Side-chain changes in a minibinder against the neurexin-1 laminin G-like domain

The target was the laminin G-like domain of Bos taurus neurexin-1: VLSYDGSMFMKIQLPVVMHTEAEDVSLRFRSQRAYGILMATTSRDSADTLRLELDAGRVKLTVNLDCIRINCNSSKGPETLFAGYNLNDNEWHTVRVVRRGKSLKLTVDDQQAMTGQMAGDHTRLEFHNIETGIITERRYLSSVPSNFIGHLQSLTFNGMAYIDLCKNGDIDYC

The starting binder was: DSPAEDRENTRRRLEIAKEIGLDIELALRIIKAFLHGSEEEKREAIKIGIKTGFARIVFPENNN

Co-folded model of the target and the binder:
């Protein structure tokens, strides 16, 4: 379990720039705040992101793949899904995101999955980092949600359990 | 991912490996395992990358 007080973050800088056409992301969170970033991919070279955040007590998924060039500043902006309600109840909740190409699926706890479809022909997500708690990449500062206050555990991104690596692995700094 | 994109990504990462003094053959194995390996090979490549500085987990400064 990682605890976030609004000034805490964990940023994973990956060994290569990643280009993926599918992601499977899961995490568990507990918070009393209705807003806050849970996790996001960020890129040094583009505005691409897969972002999970609390928004008015719901989980909000945002996926941006070249969305800026296709009118992301208007009604056709990034693809967005919402799931859950009143999740800032200080109880543990589980979030799972599955993207396969343009197909999006967002699930909170055991509720019915919310689904969506991305516009356009681009299916590749570019990222260098996975960030939690605070988005630190400068490119994203104009769209940064509130810093997270709460607790995270069990973060898994495409099969990689990063929080567990900190607790059970060879990494001293966690 | 296309072979051309894989070659370009590999070249960029080898430049990073040279900057941090990482053995080039080790760097190539990490890159290939992470991009094309089994889930277990990818997990191992990330662990090695973190130990060698090729990948990093970053936290804020300690402010108490």
């Amino acid at each position: 379990v990682l605890s976030y007080d609004g000034s805490m973050f964990m940023k994973i800088q990956l060994p290569v720039v990643m280009h993926t056409e599918a992601e499977d992301v899961s995490l568990r969170f507990r918070s009393q705040r209705a807003y806050g970033i849970l996790m996001a991919t960020t890129s040094r070279d583009s505005a691409d992101t897969l972002r999970l955040e609390l928004d008015a007590g719901r989980v909000k998924l945002t996926v941006n793949l070249d969305c800026i060039r296709i009118n992301c500043n208007s009604s056709k902006g990034p693809e967005t899904l919402f799931a859950g309600y009143n999740l800032n109840d200080n109880e543990w909740h589980t979030v799972r995101v599955v993207r396969r190409g343009k197909s999006l699926k967002l699930t909170v706890d055991d509720q019915q999955a919310m689904t969506g479809q991305m516009a356009g022909d681009h299916t590749r997500l570019e990222f260098h980092n996975i960030e939690t708690g605070i988005i630190t990449e400068r490119r994203y500062l104009s769209s940064v949600p509130s810093n997270f206050i709460g607790h995270l555990q069990s973060l898994t991104f495409n099969g990689m359990a990063y929080i567990d690596l900190c607790k059970n692995g060879d990494i001293d700094y966690c | 991912d296309s072979p051309a994109e894989d070659r370009e990504n590999t070249r960029r990462r080898l430049e990073i490996a040279k900057e941090i003094g990482l053995d080039i053959e080790l760097a190539l194995r990490i890159i290939k395992a992470f991009l094309h390996g089994s889930e277990e090979e990818k997990r191992e490549a990330i662990k090695i990358g973190i130990k060698t500085g090729f990948a990093r987990i970053v936290f804020p400064e300690n402010n108490n």

All structures and binding effects described here were predicted by computation, and none was measured in the laboratory.

The first step made the binder changes Leu35→Ile/Ile57→Gly. Leu35, in helix 2, had rested on target Val16, and Ile57, in the binder's strand, on target Met10 and Cys166. The predicted effect was strongly negative, and the starting design remained the running best. No reliable binding pose emerged. Glycine may have both emptied a hydrophobic contact and loosened the strand, although the two changes were not separated.

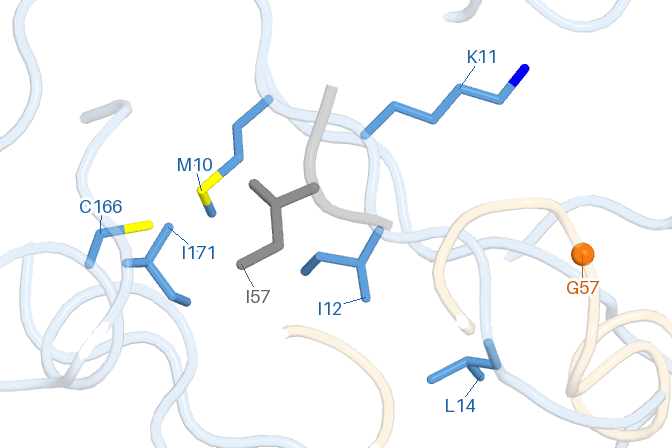
Ile57→Gly overlaid on the earlier pose, with the old side chain in gray, the new residue in orange and target residues, including Met10, Ile12 and Cys166, in blue. Only one of the repeated predictions is pictured each time, with dashes for its possible hydrogen bonds; the text goes by what most predictions agree on, which may be fewer bonds.

Asp1→Glu/Phe34→Arg replaced a terminal residue that grazed target Arg124 and a helix 2 ring that covered target Pro15, Val16 and Met18. The pair had a negative predicted effect and was dropped. The binder could not be placed with confidence, plausibly because charged arginine suited that nonpolar patch poorly.

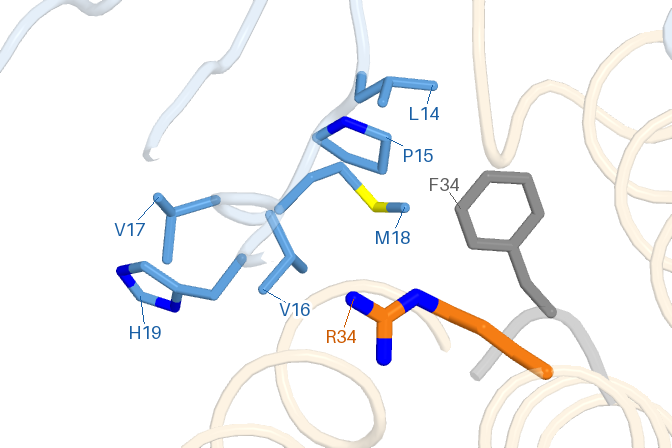
Phe34→Arg beside target Pro15, Val16 and Met18.

Ile46→Lys/Lys47→Arg/Ile50→Arg altered helix 3, where Ile46 had touched target Met160 and Tyr162, Lys47 had touched target Leu165, and Ile50 had no consistent partner. The predicted effect was negative, and the changes were discarded. The pose was uncertain, but two added charges near a hydrophobic surface were a likely cause.

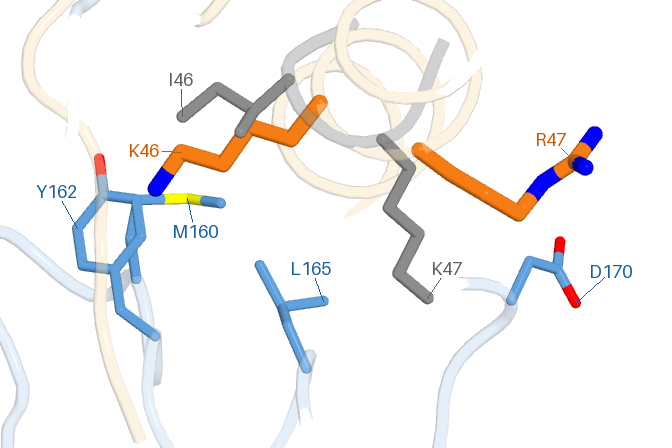
Ile46→Lys/Lys47→Arg overlaid on the earlier pose near target Met160, Tyr162 and Leu165.

Phe59→Glu changed a loop residue that lay against target Met10, Cys166, Tyr173 and Cys174. On its own it had a strongly negative predicted effect and was not kept. No dependable complex was obtained, perhaps reflecting the cost of stripping water from a carboxylate among sulfur-containing and aromatic side chains.

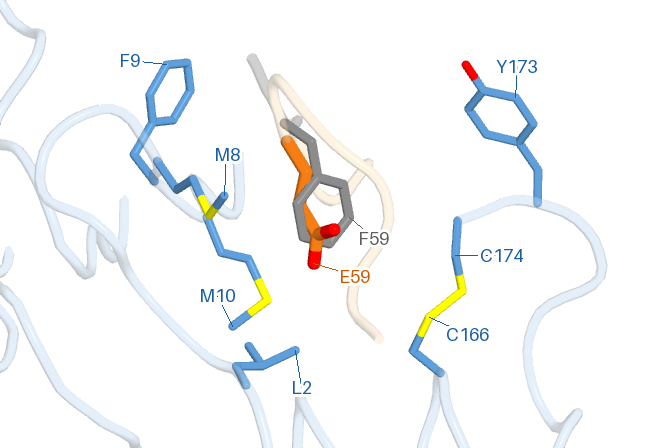
Phe59→Glu with target Met10, Cys166, Tyr173 and Cys174.

Ile57→Trp enlarged the strand residue facing target Met10 and Cys166. The predicted effect was strongly negative, so isoleucine stayed. The variant lacked a credible pose, suggesting that hydrophobicity was not enough here and that the indole was too large for the site.

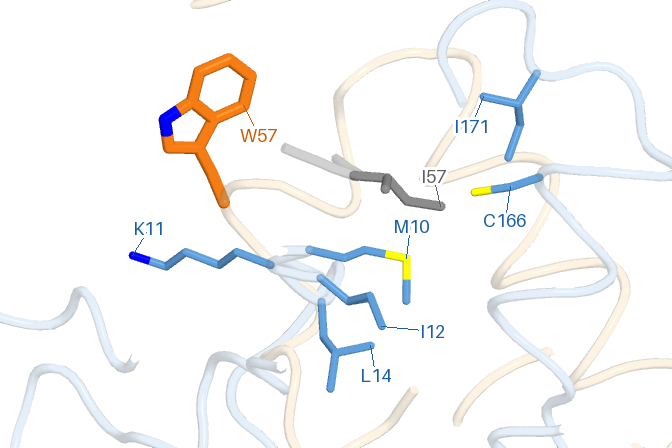
Ile57→Trp overlaid on the earlier pose near target Met10, Ile12 and Cys166.

Asp1→Val/Phe54→Met/Ile57→Arg changed the same strand residue along with two loop residues, Asp1 and Phe54, which had only brushed target Arg124 and Pro15, respectively. The combination was rejected with a strongly negative predicted effect. No pose could be trusted. A long, charged side chain at position 57 was the likeliest cause, though it was not tested alone.

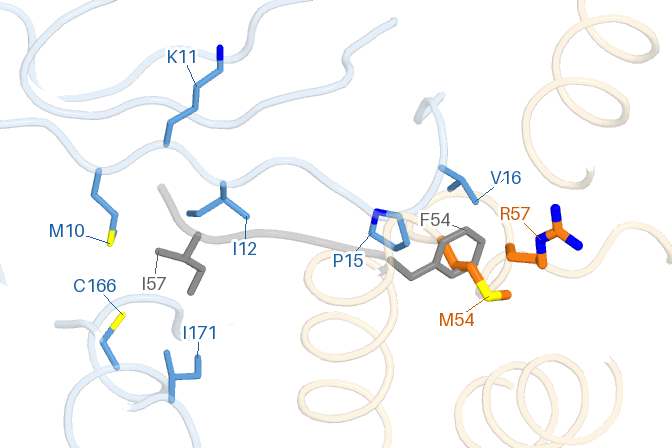
Phe54→Met/Ile57→Arg overlaid on the earlier pose near target Met10, Pro15 and Cys166.

Val58→Ile added one carbon to a strand residue that formed a backbone hydrogen bond with target Lys11 and leaned on target Gln13. The predicted effect was strongly positive, and the variant became the running best. Ile58 kept both contacts. Elsewhere, binder Lys42 and Ile46 reached target Met18, Lys42 bonded to the backbone of target His19, and binder Ala55 eased off target Pro15. Isoleucine may have covered more surface while keeping the β-branching that favors strands, but the local contacts did not explain the size of the gain.

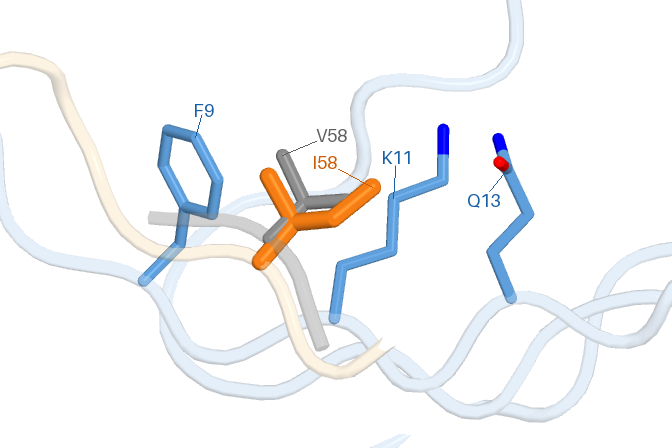
Val58→Ile with target Phe9, Lys11 and Gln13.

Pro60→Ala altered the loop after the strand, where proline had sat against target Met8 and Phe9. Its predicted effect was negative, and proline was retained. Ala60 touched target Phe9 and made a backbone hydrogen bond with it but lost Met8, while binder Phe59 traded target Cys166 for Tyr4 and Phe9. The new bond apparently did not make up for proline's packing or rigidity.

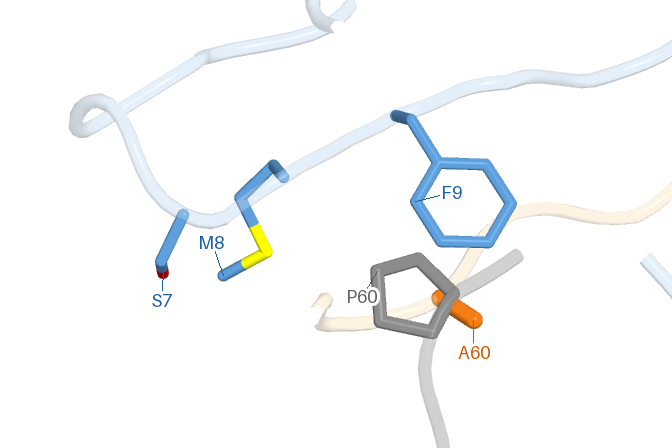
Pro60→Ala with target Ser7, Met8 and Phe9.

The next step was Arg13→Asn/Lys42→Gln/Phe59→Asn. Arg13, in helix 1, had touched target Pro15 and Val16 and bonded to the Pro15 backbone. Lys42, in helix 3, had engaged target Met18 and His19, and Phe59 had met target Leu2, Met10 and Cys166. The predicted effect was negative, leaving the running best unchanged. Gln42 preserved the lysine's contacts, but Asn13 lost the hydrogen bond and Asn59 only skimmed target Phe9 and Tyr173. Which change carried the cost was unresolved.

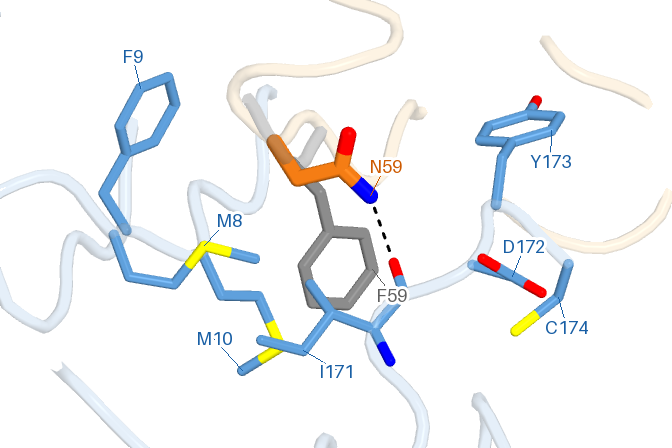
Phe59→Asn with target Phe9, Met10 and Tyr173.

Phe34→Val/Ala55→Met exchanged a ring that spanned target Leu14, Pro15, Val16 and Met18 and a loop alanine in light contact with target Gln13, Leu14 and Pro15. A strongly negative predicted effect ruled the pair out. Val34 held only target Pro15 and Met18 and lacked the earlier backbone bond to His19. Met55 reached target Leu14, Pro15 and Tyr162, while binder Lys42 lost its contacts. Valine may have been too short and too poor a helix former, or methionine may have crowded the interface.

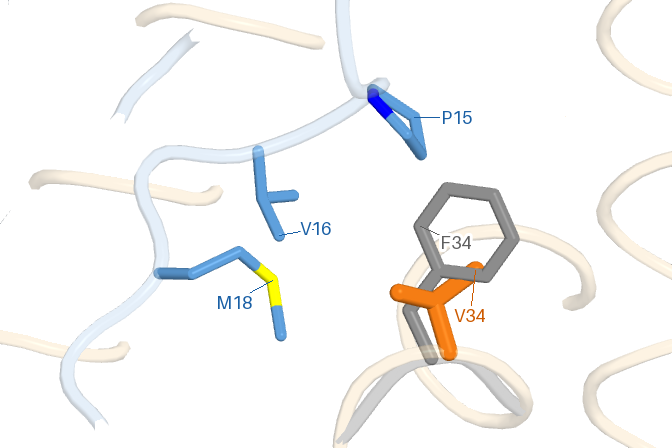
Phe34→Val near target Pro15, Val16 and Met18, with the old binder overlaid on the new pose.

Glu39→Tyr replaced a helix 3 residue that hydrogen-bonded to target Asn158. The predicted effect was positive, and Tyr39 joined Ile58 in the running best. The ring settled on target Gly159 and Met160 and the pose shifted, letting binder Asn9 bond to the backbone of target Val17 as binder Lys42 left target Met18 and His19. An aromatic face probably suited this target loop better than a carboxylate, though the repositioning may also have contributed.

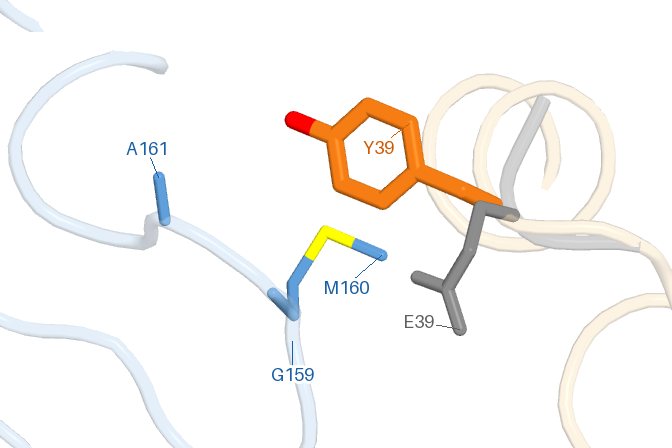
Glu39→Tyr near target Gly159 and Met160, with the old binder overlaid on the new pose.

Asn9→Ala/Leu35→Val/Ile58→Leu involved three sites. Asn9, in helix 1, had bonded to target Val17, Leu35 had touched target Val16 and Met18, and Ile58 had lain across target Phe9, Lys11 and Gln13. Together they had a strongly negative predicted effect, and none was kept. No reliable pose was found. A lost hydrogen bond, shorter reach at position 35 and the loss of β-branching at 58 were all possible causes.

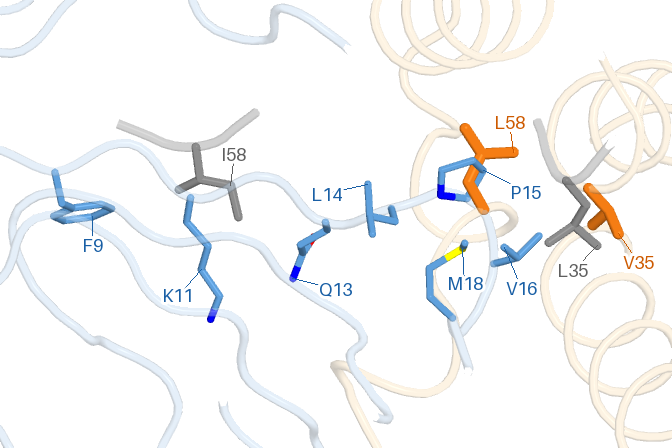
Leu35→Val/Ile58→Leu overlaid on the earlier pose near target Phe9, Lys11, Gln13, Val16 and Met18.

Arg13→Gly/Phe34→Leu/Phe59→His followed. Arg13 had engaged target Pro15 and Val16, Phe34 had covered those residues plus Leu14 and Met18, and Phe59 had touched target Met10, Cys166 and Cys174. The predicted effect was positive, and all three were carried forward. In a shifted pose, Leu34 retained target Pro15, Val16 and Met18, whereas Gly13 and His59 made only marginal contact. Binder Asp1 gained a hydrogen bond to target His19, and binder Tyr39 lost its packing against target Gly159 and Met160. The contacts did not readily explain the gain, but they suggested that Arg13 and Phe59 were dispensable in this setting.

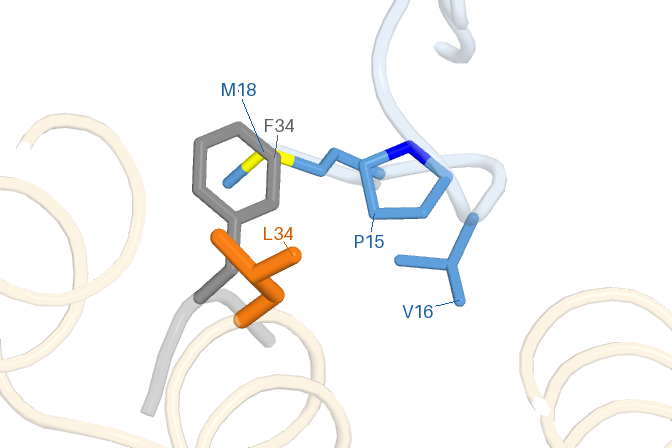
Phe34→Leu near target Pro15, Val16 and Met18, with the old binder overlaid on the new pose.

Before Arg43→Phe/Ile50→Tyr/Pro60→Val, the two helix 3 residues had met target Gly159 and Met160 (Arg43) and target Tyr162 and Ile171 (Ile50), while Pro60 lay on target Met8 and Phe9. The predicted effect was strongly negative, and the running best stood. Phe43 made little contact, Tyr50 moved to target Leu165, and Val60 bonded to the backbone of target Phe9 but lost Met8. The resemblance to Ala60 pointed to the loss of proline, although the bulky rings may have added to the cost.

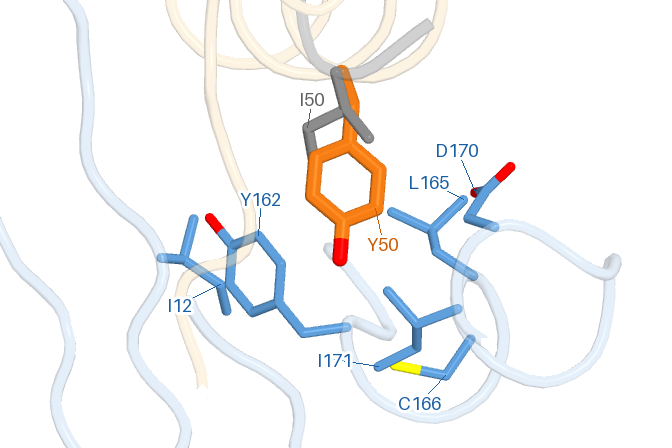
Ile50→Tyr with target Tyr162, Leu165 and Ile171.

Asp1→Ser/Ala55→Val replaced an aspartate that hydrogen-bonded to target His19 and formed a salt bridge with target Arg124, and an alanine resting on target Leu14. With a positive predicted effect, both entered the running best. Ser1 scarcely reached the aspartate's partners, Val55 stayed on target Leu14, and binder Tyr39 moved from target Asn158 onto Gly159. Valine may have filled the space beside Leu14 more fully, but its contribution was not isolated.

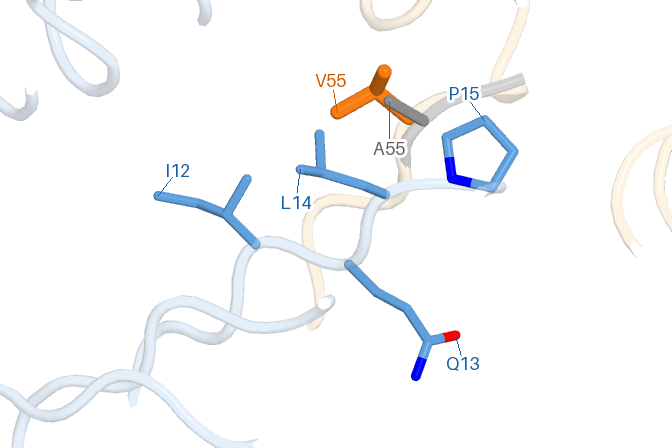
Ala55→Val with target Ile12, Gln13, Leu14 and Pro15.

Ile50→Leu/His59→Leu changed a helix residue that touched target Leu165 and a loop residue at the fringe of target Phe9 and Met10. The predicted effect was roughly neutral, and neither was adopted. Leu50 switched to target Tyr162 and Leu59 settled on target Met10, while binder Arg56 lost a hydrogen bond to target Gln13. Gains and losses may have cancelled.

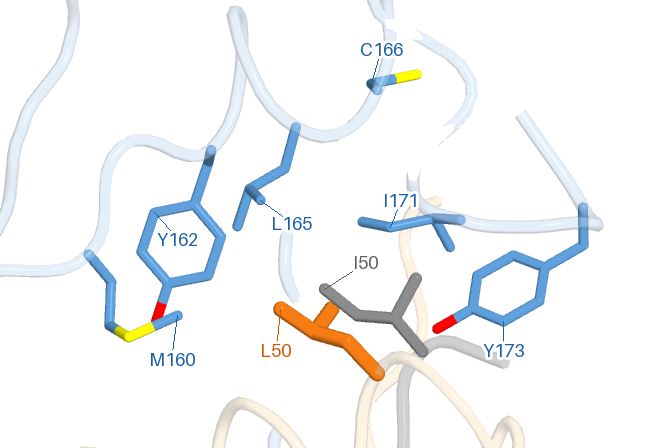
Ile50→Leu with target Tyr162, Leu165 and Cys166.

Ile57→Val shortened the strand side chain that now contacted target Met10, Ile12 and Cys166. Its predicted effect was about neutral, so Ile57 remained. Valine kept all three partners, suggesting that a compact, branched hydrophobic residue was sufficient.

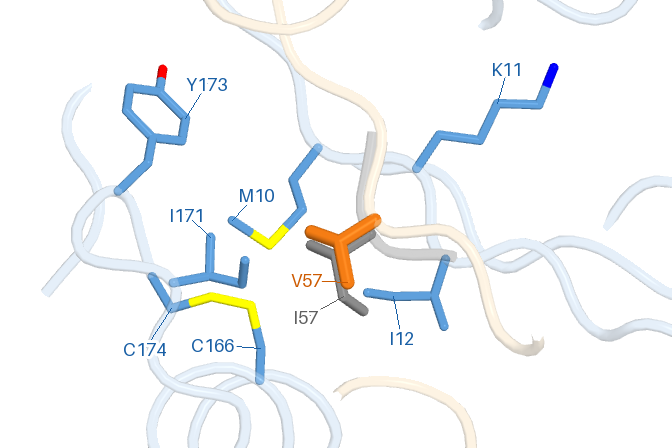
Ile57→Val with target Met10, Ile12 and Cys166.

Thr52→His/Ile58→Tyr/Asn62→Leu changed the isoleucine lying on target Phe9, Lys11 and Gln13, together with a helix 3 residue and a tail residue that lacked stable contacts. The net predicted effect was close to neutral, and the running best was kept. Tyr58 retained only the backbone bond to target Lys11, His52 grazed target Tyr173, and Leu62 reached target Leu2, Cys166 and Lys167. New packing by the tail may have offset losses along the strand.

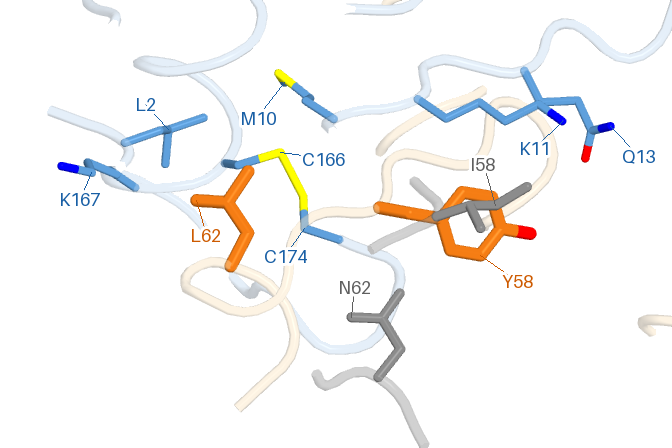
Ile58→Tyr/Asn62→Leu with target Leu2, Lys11, Gln13, Cys166 and Lys167.

The best design overall carried Asp1→Ser/Arg13→Gly/Phe34→Leu/Glu39→Tyr/Ala55→Val/Val58→Ile/Phe59→His, with a strongly positive predicted effect relative to the start. Its sequence was: SSPAEDRENTRRGLEIAKEIGLDIELALRIIKALLHGSYEEKREAIKIGIKTGFVRIIHPENNN

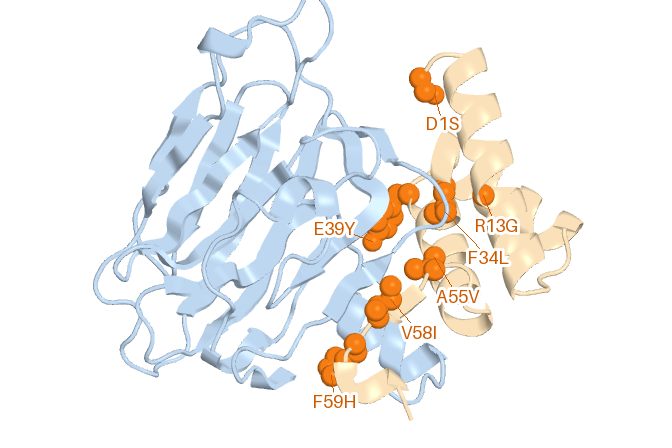
The whole final complex, with the target in pale blue, the binder in pale orange and side chains that differ from the start as orange spheres.

The predictions favored a binder strand paired through the backbones of Arg56 and Ile58 with target Gln13 and Lys11. Isoleucine at binder position 58 gave the largest isolated gain, and position 57 accepted isoleucine or valine against target Met10, Ile12 and Cys166. On either side of the strand, the favored design placed Val55 on target Leu14 and Pro60 on target Met8 and Phe9. Its helices covered two largely nonpolar patches: binder Ile16, Ile31, Leu34 and Leu35 lay over target Pro15 and Val16, while helix 3, including Tyr39, Ile46 and Ile50, lay over target Gly159, Met160, Tyr162 and Leu165. Binder Glu5, Asn9 and Arg12 added polar contacts to target Arg124, Val17 and Asp45, though none was tested alone.

The predictions disfavored tryptophan at binder position 57, glutamate at 59 and alanine at 60. Less directly, combined changes argued against glycine or arginine at 57, arginine or valine at 34, β-branched residues at 35 and added positive charge at 46 and 50. Overall, they favored preserving the strand pairing and surrounding it with well-fitted hydrophobic side chains, with added charge kept away from the nonpolar patches.